Designing a helical minibinder for a probable potassium channel protein

A binder at this site must cover greasy side chains without stranding the polar groups among them, since any group stripped of water needs a new partner. The target is a probable potassium channel protein from Hyphomicrobiales, possibly a single domain of it, and its surface here combines helices, strands and loops. All structures and binding effects described below are inferred by computation rather than observed.

Target sequence: MELRRLNGHGLSLTLVAAVPLFQKLGSAALIEIVRALRPRIVPAGSVICRKGEVGDQMFFIVEGRVTVATPDHPVELGAGNFFGEMALISGDPRSATVSAATEVSLLSLYAVDFQMLSSSSPEIAETIRKTALERRGGAPGLP

Starting binder: MRRRLTDAERDANVSRLLAEDRAEALEILRGLFRAMRDGDPEALERYLAKAQALERRVLRRVDRGRWRPA

Structure prediction before any mutation:
């Protein structure tokens, strides 16, 4: 399946705007991120991110659950959450291993596309960073 | 001639998706993923059509002029 076929006909401003992270982005930023997002399906049990590796993308969960291997205990993230963002924001190596606890439907965003989008729509990087900080500060037990 | 909405006005309108529109949008998105997973081209085309129809409906409410790309 070609991403262009699905993305040109299936991923739309309205569908992406329904994702909680994106519901406050401006329309110019939404149009650009819609073009950059890639749908992915990951089988249960697959490792999506490995701690210590240089990451090249972040992921938004549409359906399913992932497990984040934190030092104390694993944390599960479900639909509406995201992970892997620090590779895009700061370029840090993956801070934790993330595995598919179930089959997972993801929207992925590559760091190269994020960097290009951040130059044209700085709002995207700002929104992701702000939401990540709010999630950590307002959600006890998250890494 | 009608005034086109500013980018800020369109942003506010898009952010105010009605609760049922947001829920429908998420269900369509999930349906697209299921169609991809199952390799079901009929379902894929059906959900693509639903996505286009929803987008037209939302954009008519949000922006009676068209959003202009930069």
């Amino acid at each position: 399946m070609e991403l262009r076929r699905l993305n040109g006909h299936g991923l739309s401003l309205t569908l992406v705007a329904a994702v909680p992270l994106f519901q406050k982005l401006g329309s110019a930023a939404l149009i650009e991120i819609v073009r950059a997002l890639r749908p992915r399906i990951v089988p249960a049990g697959s490792v999506i991110c490995r701690k210590g590796e240089v990451g090249d993308q972040m992921f938004f969960i549409v359906e399913g659950r992932v497990t984040v291997a934190t030092p104390d205990h694993p944390v599960e993230l479900g639909a509406g959450n995201f992970f892997g963002e620090m590779a895009l924001i700061s370029g840090d190596p993956r801070s934790a291993t993330v595995s598919a606890a179930t089959e997972v439907s993801l929207l992925s965003l590559y760091a190269v596309d994020f960097q290009m989008l951040s130059s044209s729509s700085p709002e995207i990087a700002e929104t992701i960073r702000k939401t990540a900080l709010e999630r950590r500060g307002g959600a006890p037990g998250l890494p | 001639m009608r005034r086109r909405l500013t980018d800020a006005e369109r942003d506010a309108n898009v952010s105010r998706l009605l609760a049922e529109d947001r829920a429908e949008a998420l269900e369509i998105l999930r349906g697209l993923f299921r169609a991809m997973r199952d390799g079901d081209p009929e379902a894929l085309e059906r959900y693509l059509a639903k996505a286009q129809a929803l987008e037209r409906r939302v954009l008519r409410r949000v922006d009676r002029g068209r959003w202009r790309p930069a």

The 70-residue binder approaches the target with two helices. Each mutant is compared with the parent sequence, meaning the best design so far. Target residues are labelled as such, and all others belong to the binder.

1. Ile28→Lys, Arg37→Ile and Ala51→Asp together are predicted to be severely damaging. In the parent sequence, Ile28 and Ala51 rest against target Leu15, and Arg37 forms a salt bridge with target Glu103. The mutant cannot be placed reliably. Putting two charges beside a leucine and removing an ion pair could each be costly.

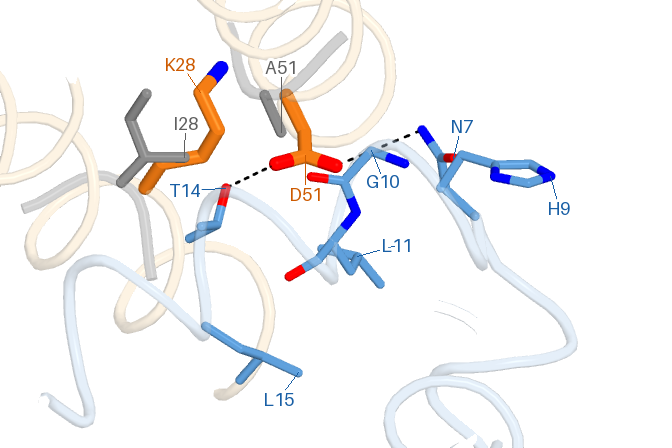
Ala51→Asp and Ile28→Lys near target Leu11, Thr14 and Leu15, with old side chains gray, new ones orange and target residues blue. In every panel, a dashed line is a polar contact in that particular model; the text counts only contacts that most of the models share.

2. With Phe33→Leu and Ala51→Gly, predicted affinity decreases, and the binding arrangement becomes uncertain. Phe33, on the first helix, normally covers a largely nonpolar patch of target strands: Pro39, Ile41, Val62, Ser105, Leu106 and Leu107. Leucine may be too small for that job, although the methyl lost from position 51 could also matter.

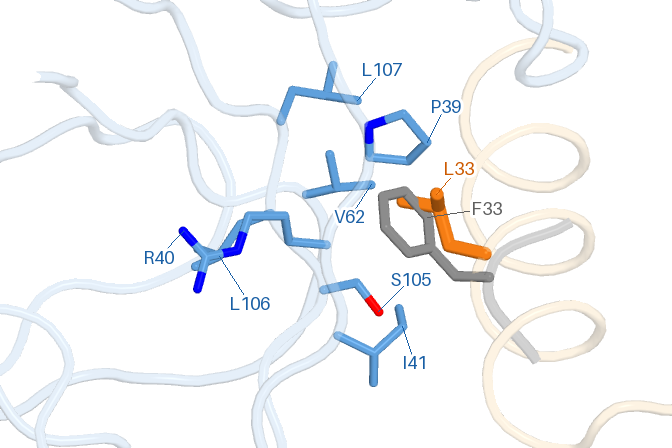
Phe33→Leu beside target Pro39, Ile41, Val62 and Leu107.

3. The predicted effect of Ile28→Arg with Glu45→Asp is negative. No dependable complex emerges. Since Glu45 has no lasting contact with the target, suspicion falls on position 28, where a charged side chain again replaces the hydrocarbon next to target Leu15.

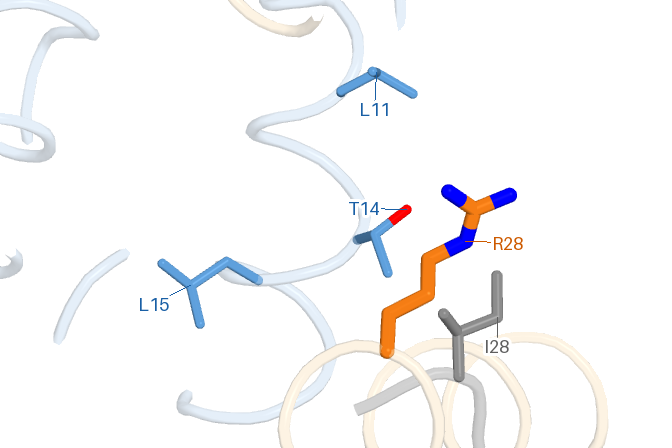
Ile28→Arg near target Leu11, Thr14 and Leu15.

4. Glu55→Asp and Trp67→Tyr are predicted to be tolerated, with no clear gain, so the parent sequence stays. On the second helix, Glu55 only grazes the target, whereas the shorter aspartate hydrogen-bonds to the backbone of target residues Leu11 through Thr14. Position 67, in a loop, makes no persistent contact either way. The extra bonds may only repay the cost of dehydrating a carboxylate.

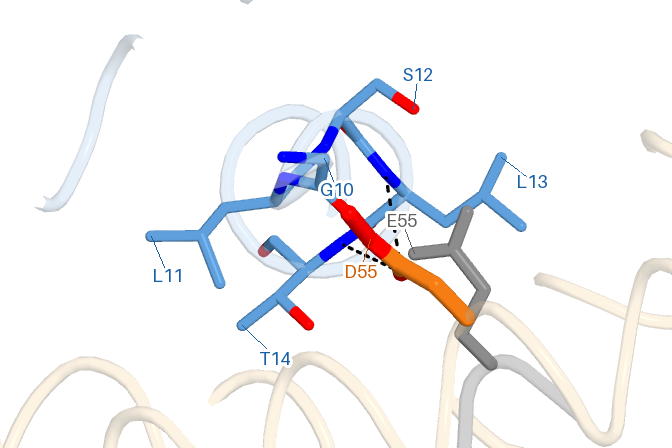
Glu55→Asp beside the target stretch from Gly10 to Thr14.

5. With Asn13→Ala, Ala25→Gly and Glu55→Asp, the modelled interaction gets stronger, and all three carry forward. Asp55 hydrogen-bonds to target Ser12 and Thr14, and Leu32 now reaches target Leu6. Gly25 gives up alanine's close fit against target Thr14 and Leu15, while position 13 stays off the interface. Because the aspartate brought no gain in mutant 4, its companions probably contribute, though the contacts do not show how.

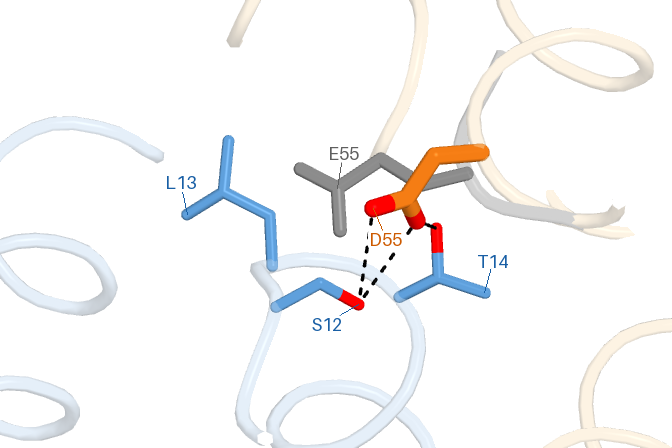
Glu55→Asp with target Ser12, Leu13 and Thr14.

6. Combining Asp11→Glu, Ser15→Gln and Phe33→Leu is predicted to be damaging. Glu11 keeps a hydrogen bond to target Ser27, and Gln15 adds one to the backbone of target Leu25. Leu33, however, misses target Leu106 and Leu107, and the binder shifts, losing contacts with target Met1, Arg5 and Leu6. Poorer coverage of the strands may outweigh the polar gains.

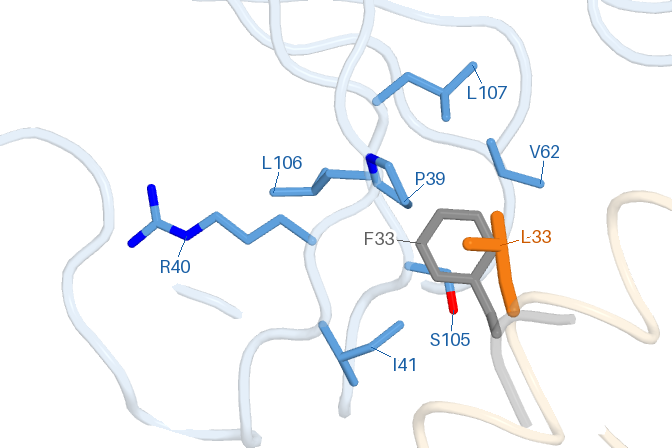
Phe33→Leu facing target Pro39, Ile41, Val62 and Ser105 through Leu107.

7. For Ser15→Gln with Ala51→Gly, predicted affinity increases, and both join the parent sequence. Glutamine reaches the backbone of target Leu25, which serine did not. Gly51 has only slight contact with target Ser12 and Leu15, perhaps leaving room as the binder resettles. Leu29 gains target Leu15 and Asp55 bonds to the backbone of target Leu13, although a few other contacts lapse. Both changes previously accompanied Phe33→Leu, making that leucine the likelier liability in mutants 2 and 6.

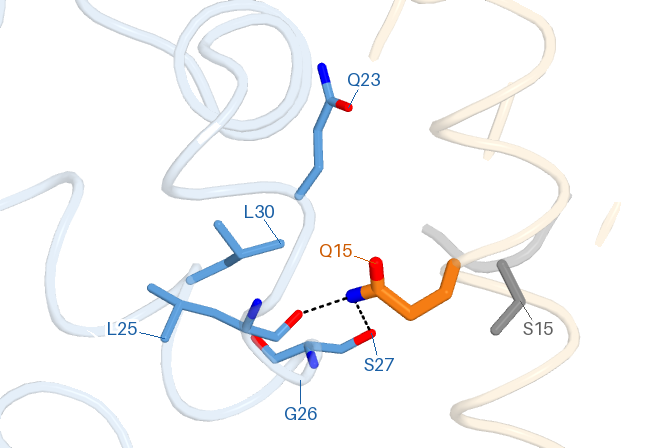
Ser15→Gln near target Gln23, Leu25, Gly26 and Ser27.

8. Leu29→Phe, Leu32→Phe and Leu48→Tyr have a strongly negative predicted effect. Phe29 adds target Leu107 to its contacts, Phe32 only brushes target Pro39, and Tyr48 bonds to the backbone of target Asn7. Meanwhile the binder moves, and Phe33 loses target Val62 and Leu106. The added bulk seems to disturb an existing good fit.

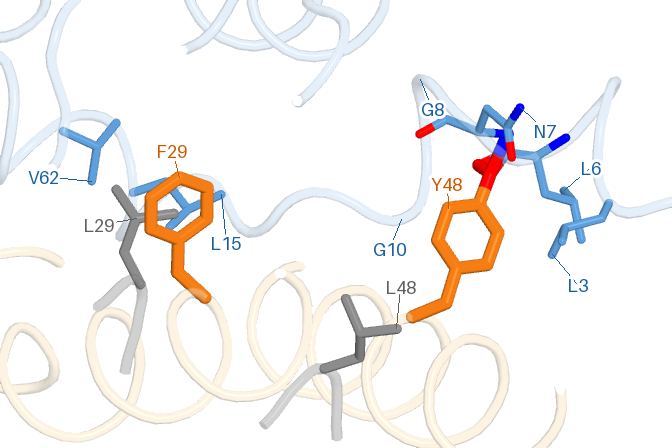
Leu29→Phe and Leu48→Tyr with target Asn7, Gly10, Leu15 and Val62.

9. With Leu26→Trp and Phe33→Leu, the modelled interaction gets weaker. Leu26 scarcely meets target Ala18, while tryptophan spreads over target Ala18, Val19, Pro20, Val62 and Gly80. Leu33 gives up target Ile41, Leu106 and Leu107. New surface buried elsewhere apparently does not replace what the phenyl ring covers.

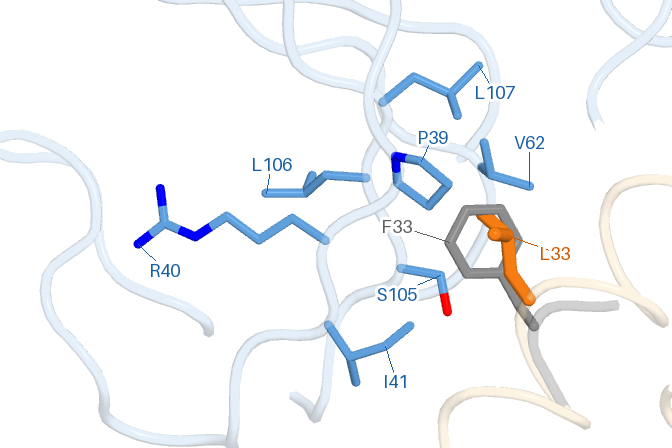
Phe33→Leu among target Pro39, Ile41, Val62, Leu106 and Leu107.

10. Predicted affinity decreases sharply with Gln15→Leu, Leu54→Asp and Asp55→Leu, and the model finds no convincing placement. Leucine side chains cannot make the hydrogen bonds that Gln15 offers target Leu25 or that Asp55 offers target Leu13 and Thr14. Asp54 also puts a charge where leucine leaned on target Thr14. Any of the three could be responsible.

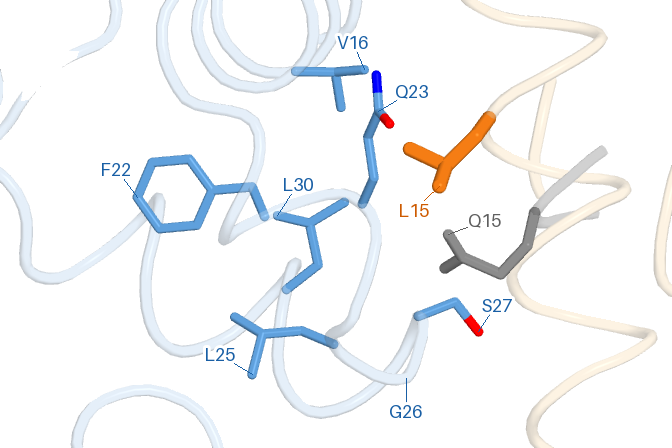
Gln15→Leu near target Phe22, Gln23 and Leu25.

11. Phe33→Gln with Val58→Gln is predicted to be highly damaging, leaving the complex poorly defined. Val58 has only marginal contact with target Thr14, so position 33 is the more plausible cause. A polar amide is a poor substitute for a ring lying on proline, isoleucine, valine and leucine.

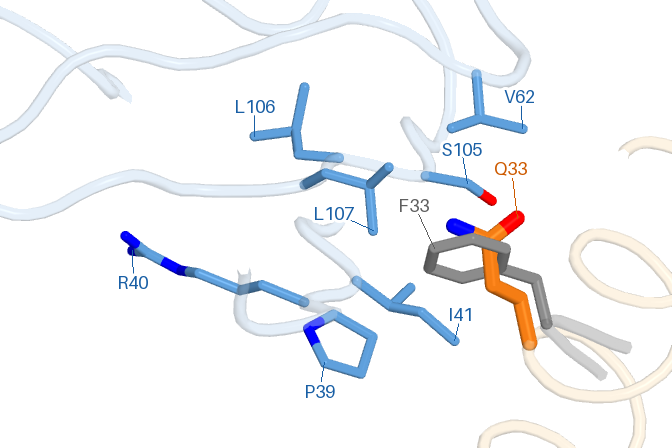
Phe33→Gln, laid onto the parent sequence's pose, with target Pro39, Ile41, Val62 and Leu107.

12. Under Arg10→His, Ile28→Val and Leu29→Arg, the modelled interaction gets much weaker. His10 gains a hydrogen bond to target Ser27, but the shorter Val28 loses target Leu15, and Phe33 loses target Leu106. Arg29 still lies against target Leu15 and Val62, nonpolar neighbours that probably compensate poorly for its charge.

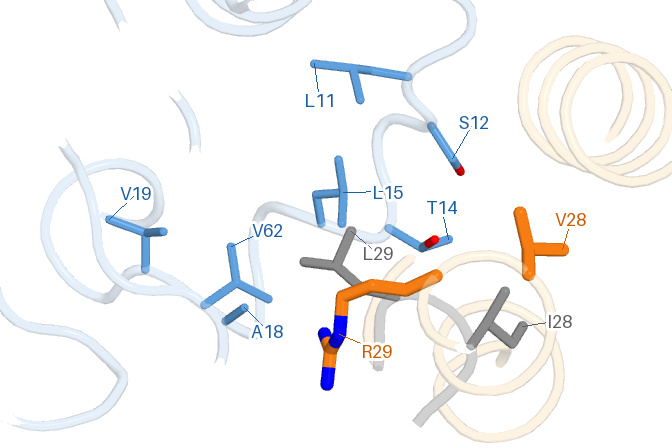
Leu29→Arg and Ile28→Val near target Leu15, Ala18 and Val62.

13. Leu32→Ile, Leu48→Gln and Leu59→Met are predicted to be advantageous, and all are kept. The flexible Met59 settles against target Leu3, which leucine hardly reached. Gln48 preserves the contact with target Gly10, and its amide may suit that loop's polar backbone. Ile32 stays peripheral, while Arg10 gains a hydrogen bond to target Ser27. No single change can be credited.

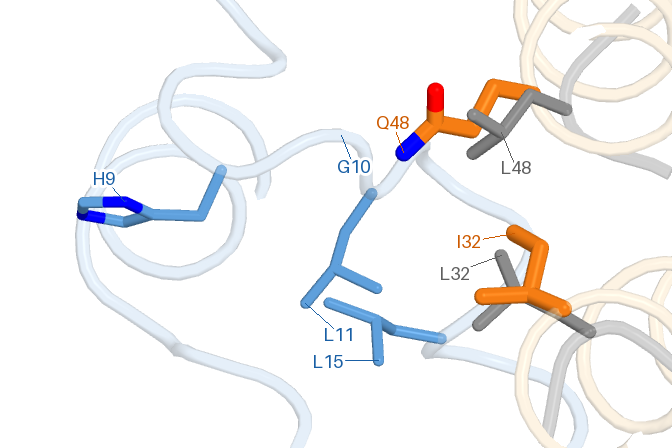
Leu48→Gln and Leu32→Ile near target His9, Gly10 and Leu11.

14. The predicted effect of Arg22→Lys, Leu26→Trp and Phe33→Leu is strongly negative. Lys22 lets go of target Ala17, Trp26 again makes broad contact, and Leu33 loses target Ile41 and Leu106. The binder shifts, breaking Gln15's hydrogen bond to the backbone of target Phe22 and loosening its hold around target Gly26 and Ser27. The disturbance thus extends well along the first helix.

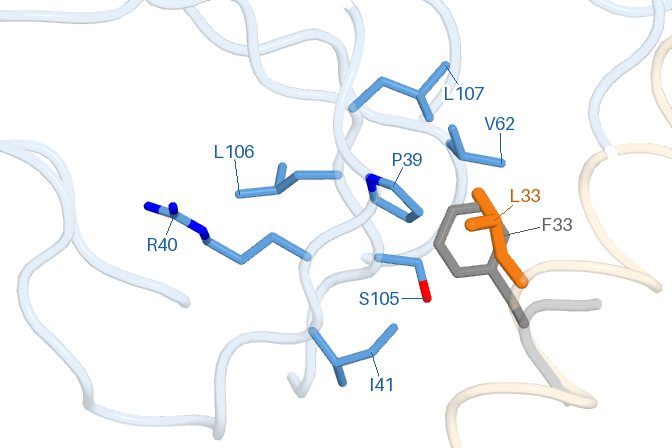
Phe33→Leu against target Pro39, Ile41, Val62 and Ser105 through Leu107.

15. With Gly51→Ala, Gln52→Tyr and Asp55→Pro, predicted affinity falls steeply, and no credible binding geometry remains. Proline cannot supply aspartate's hydrogen bond to the backbone of target Leu13, and it tends to disrupt helices. The larger residues at 51 and 52 may also crowd the loop around target Ser12.

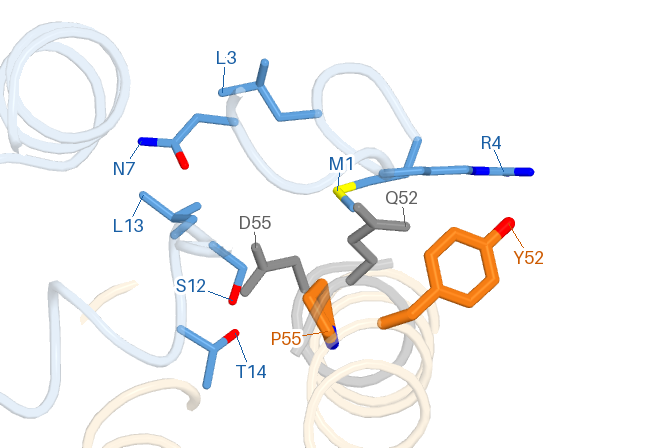
Asp55→Pro and Gln52→Tyr near target Asn7, Ser12, Leu13 and Thr14.

16. Phe33→Tyr and Asp55→Val are predicted to be very damaging, and the binder's position is unresolved. Tyrosine keeps the ring but brings a hydroxyl to the mostly nonpolar strands. Valine has no polar side-chain group for the backbone of target Leu13. With two contact sites altered at once, their costs cannot be separated.

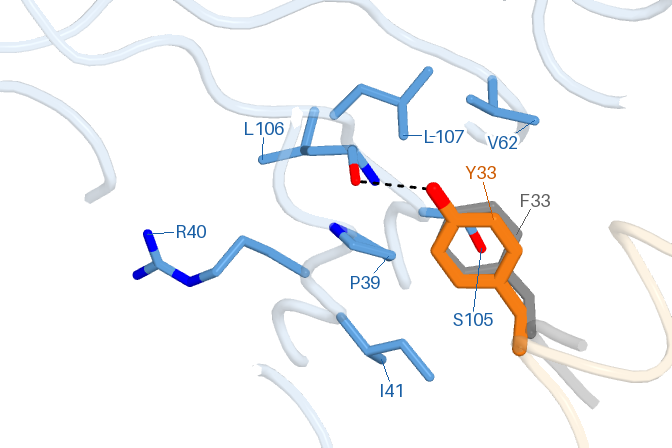
Phe33→Tyr with target Pro39, Ile41, Val62 and Leu107.

17. Leu54→Ala with Asp55→Ser has a positive predicted effect, giving a new parent sequence. Serine retains the hydrogen bond to the backbone of target Leu13, possibly at a lower dehydration cost than aspartate. Ala54 largely withdraws from target Thr14. On the first helix, Leu26 gains target Ala17 and Arg30 forms a salt bridge with target Glu63, suggesting that the smaller side chains let the whole binder sit better.

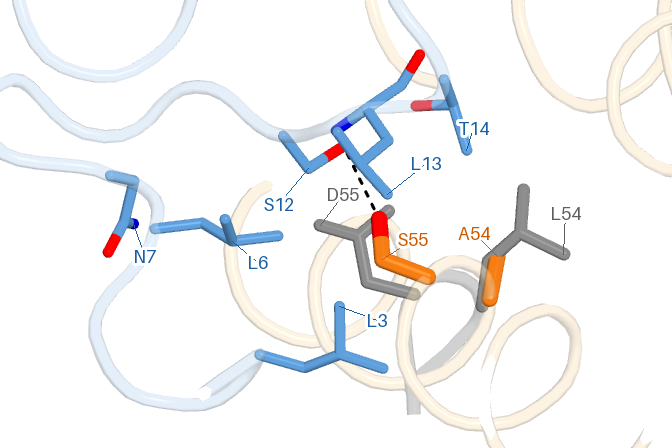
Asp55→Ser and Leu54→Ala beside target Ser12, Leu13 and Thr14.

18. Arg22→Lys and Leu26→Trp leave predicted affinity about the same and are not retained. Lys22 keeps the contact with target Ala17, while Trp26 adds a hydrogen bond to that residue's backbone and reaches target Val62. The pair's apparent harmlessness points to Phe33→Leu as the main problem in mutants 9 and 14, although those had different parent sequences.

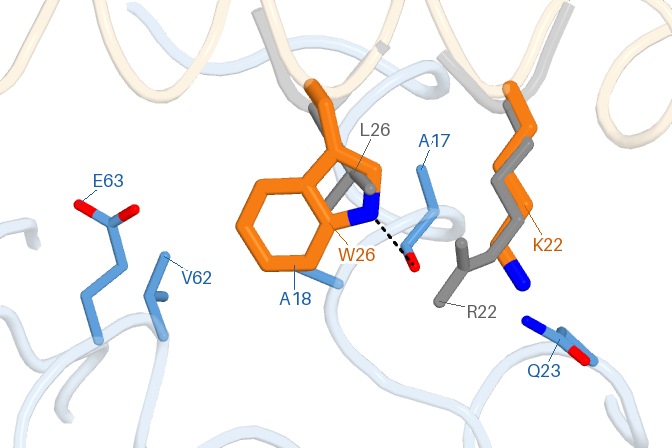
Leu26→Trp and Arg22→Lys near target Ala17, Ala18, Gln23 and Val62.

19. With Ile32→Leu and Ser55→Asp, the modelled interaction gets weaker. Leu32 meets target Pro39, and Asp55 adds hydrogen bonds to target Thr14. Yet Gln15 loses its contacts with target Phe22 and Gln23, and Leu18 leaves target Val16. Local gains appear to come at the expense of the fit elsewhere.

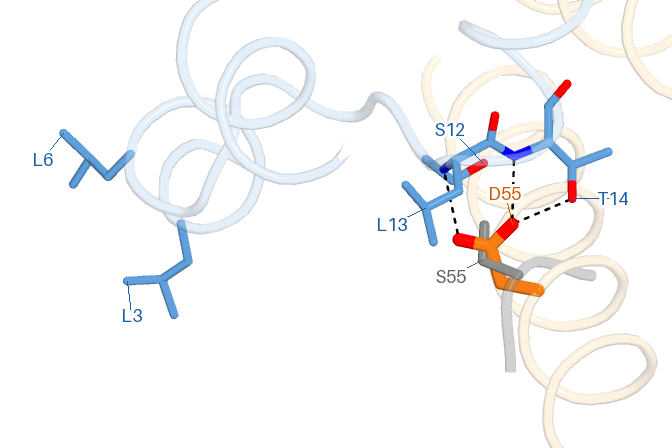
Ser55→Asp beside target Ser12, Leu13 and Thr14.

The best design overall is mutant 17, with a confidently modelled interface and a predicted interaction much stronger than at the start. It carries Asn13→Ala, Ser15→Gln, Ala25→Gly, Leu32→Ile, Leu48→Gln, Ala51→Gly, Leu54→Ala, Glu55→Ser and Leu59→Met.

Final binder: MRRRLTDAERDAAVQRLLAEDRAEGLEILRGIFRAMRDGDPEALERYQAKGQAASRRVMRRVDRGRWRPA

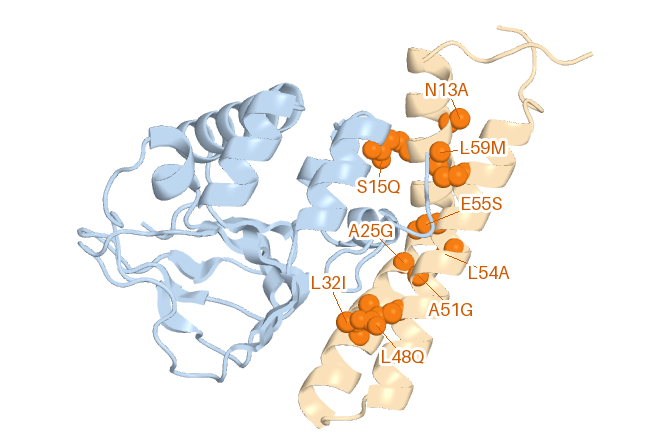
The whole final complex, with the target pale blue, the binder pale orange and side chains that differ from the start as orange spheres.

For this target, the predictions favor a nonpolar core flanked by well-placed polar groups. Phe33 covers the target strands around Pro39, Ile41, Val62 and Leu107, supported by Met36 and by Leu29 against target Leu15 and Val62. Every mutant replacing Phe33 fares worse, though each has other changes too. Arg30 and Arg37 pair with target Glu63 and Glu103, while Asp11 bonds to target Ser27 and Gln15 reaches the backbone of target Phe22 and Leu25.

On the second helix, the predictions favor small residues facing target Ser12 through Thr14: glycine at 51, alanine at 54 and a short hydrogen-bonding side chain at 55, with serine in the best design. They argue against charges beside target Leu15, simultaneous aromatic bulk at 29, 32 and 48, and nonpolar residues or proline at 55. Extra contacts appear useful only when the rest of the interface keeps its fit.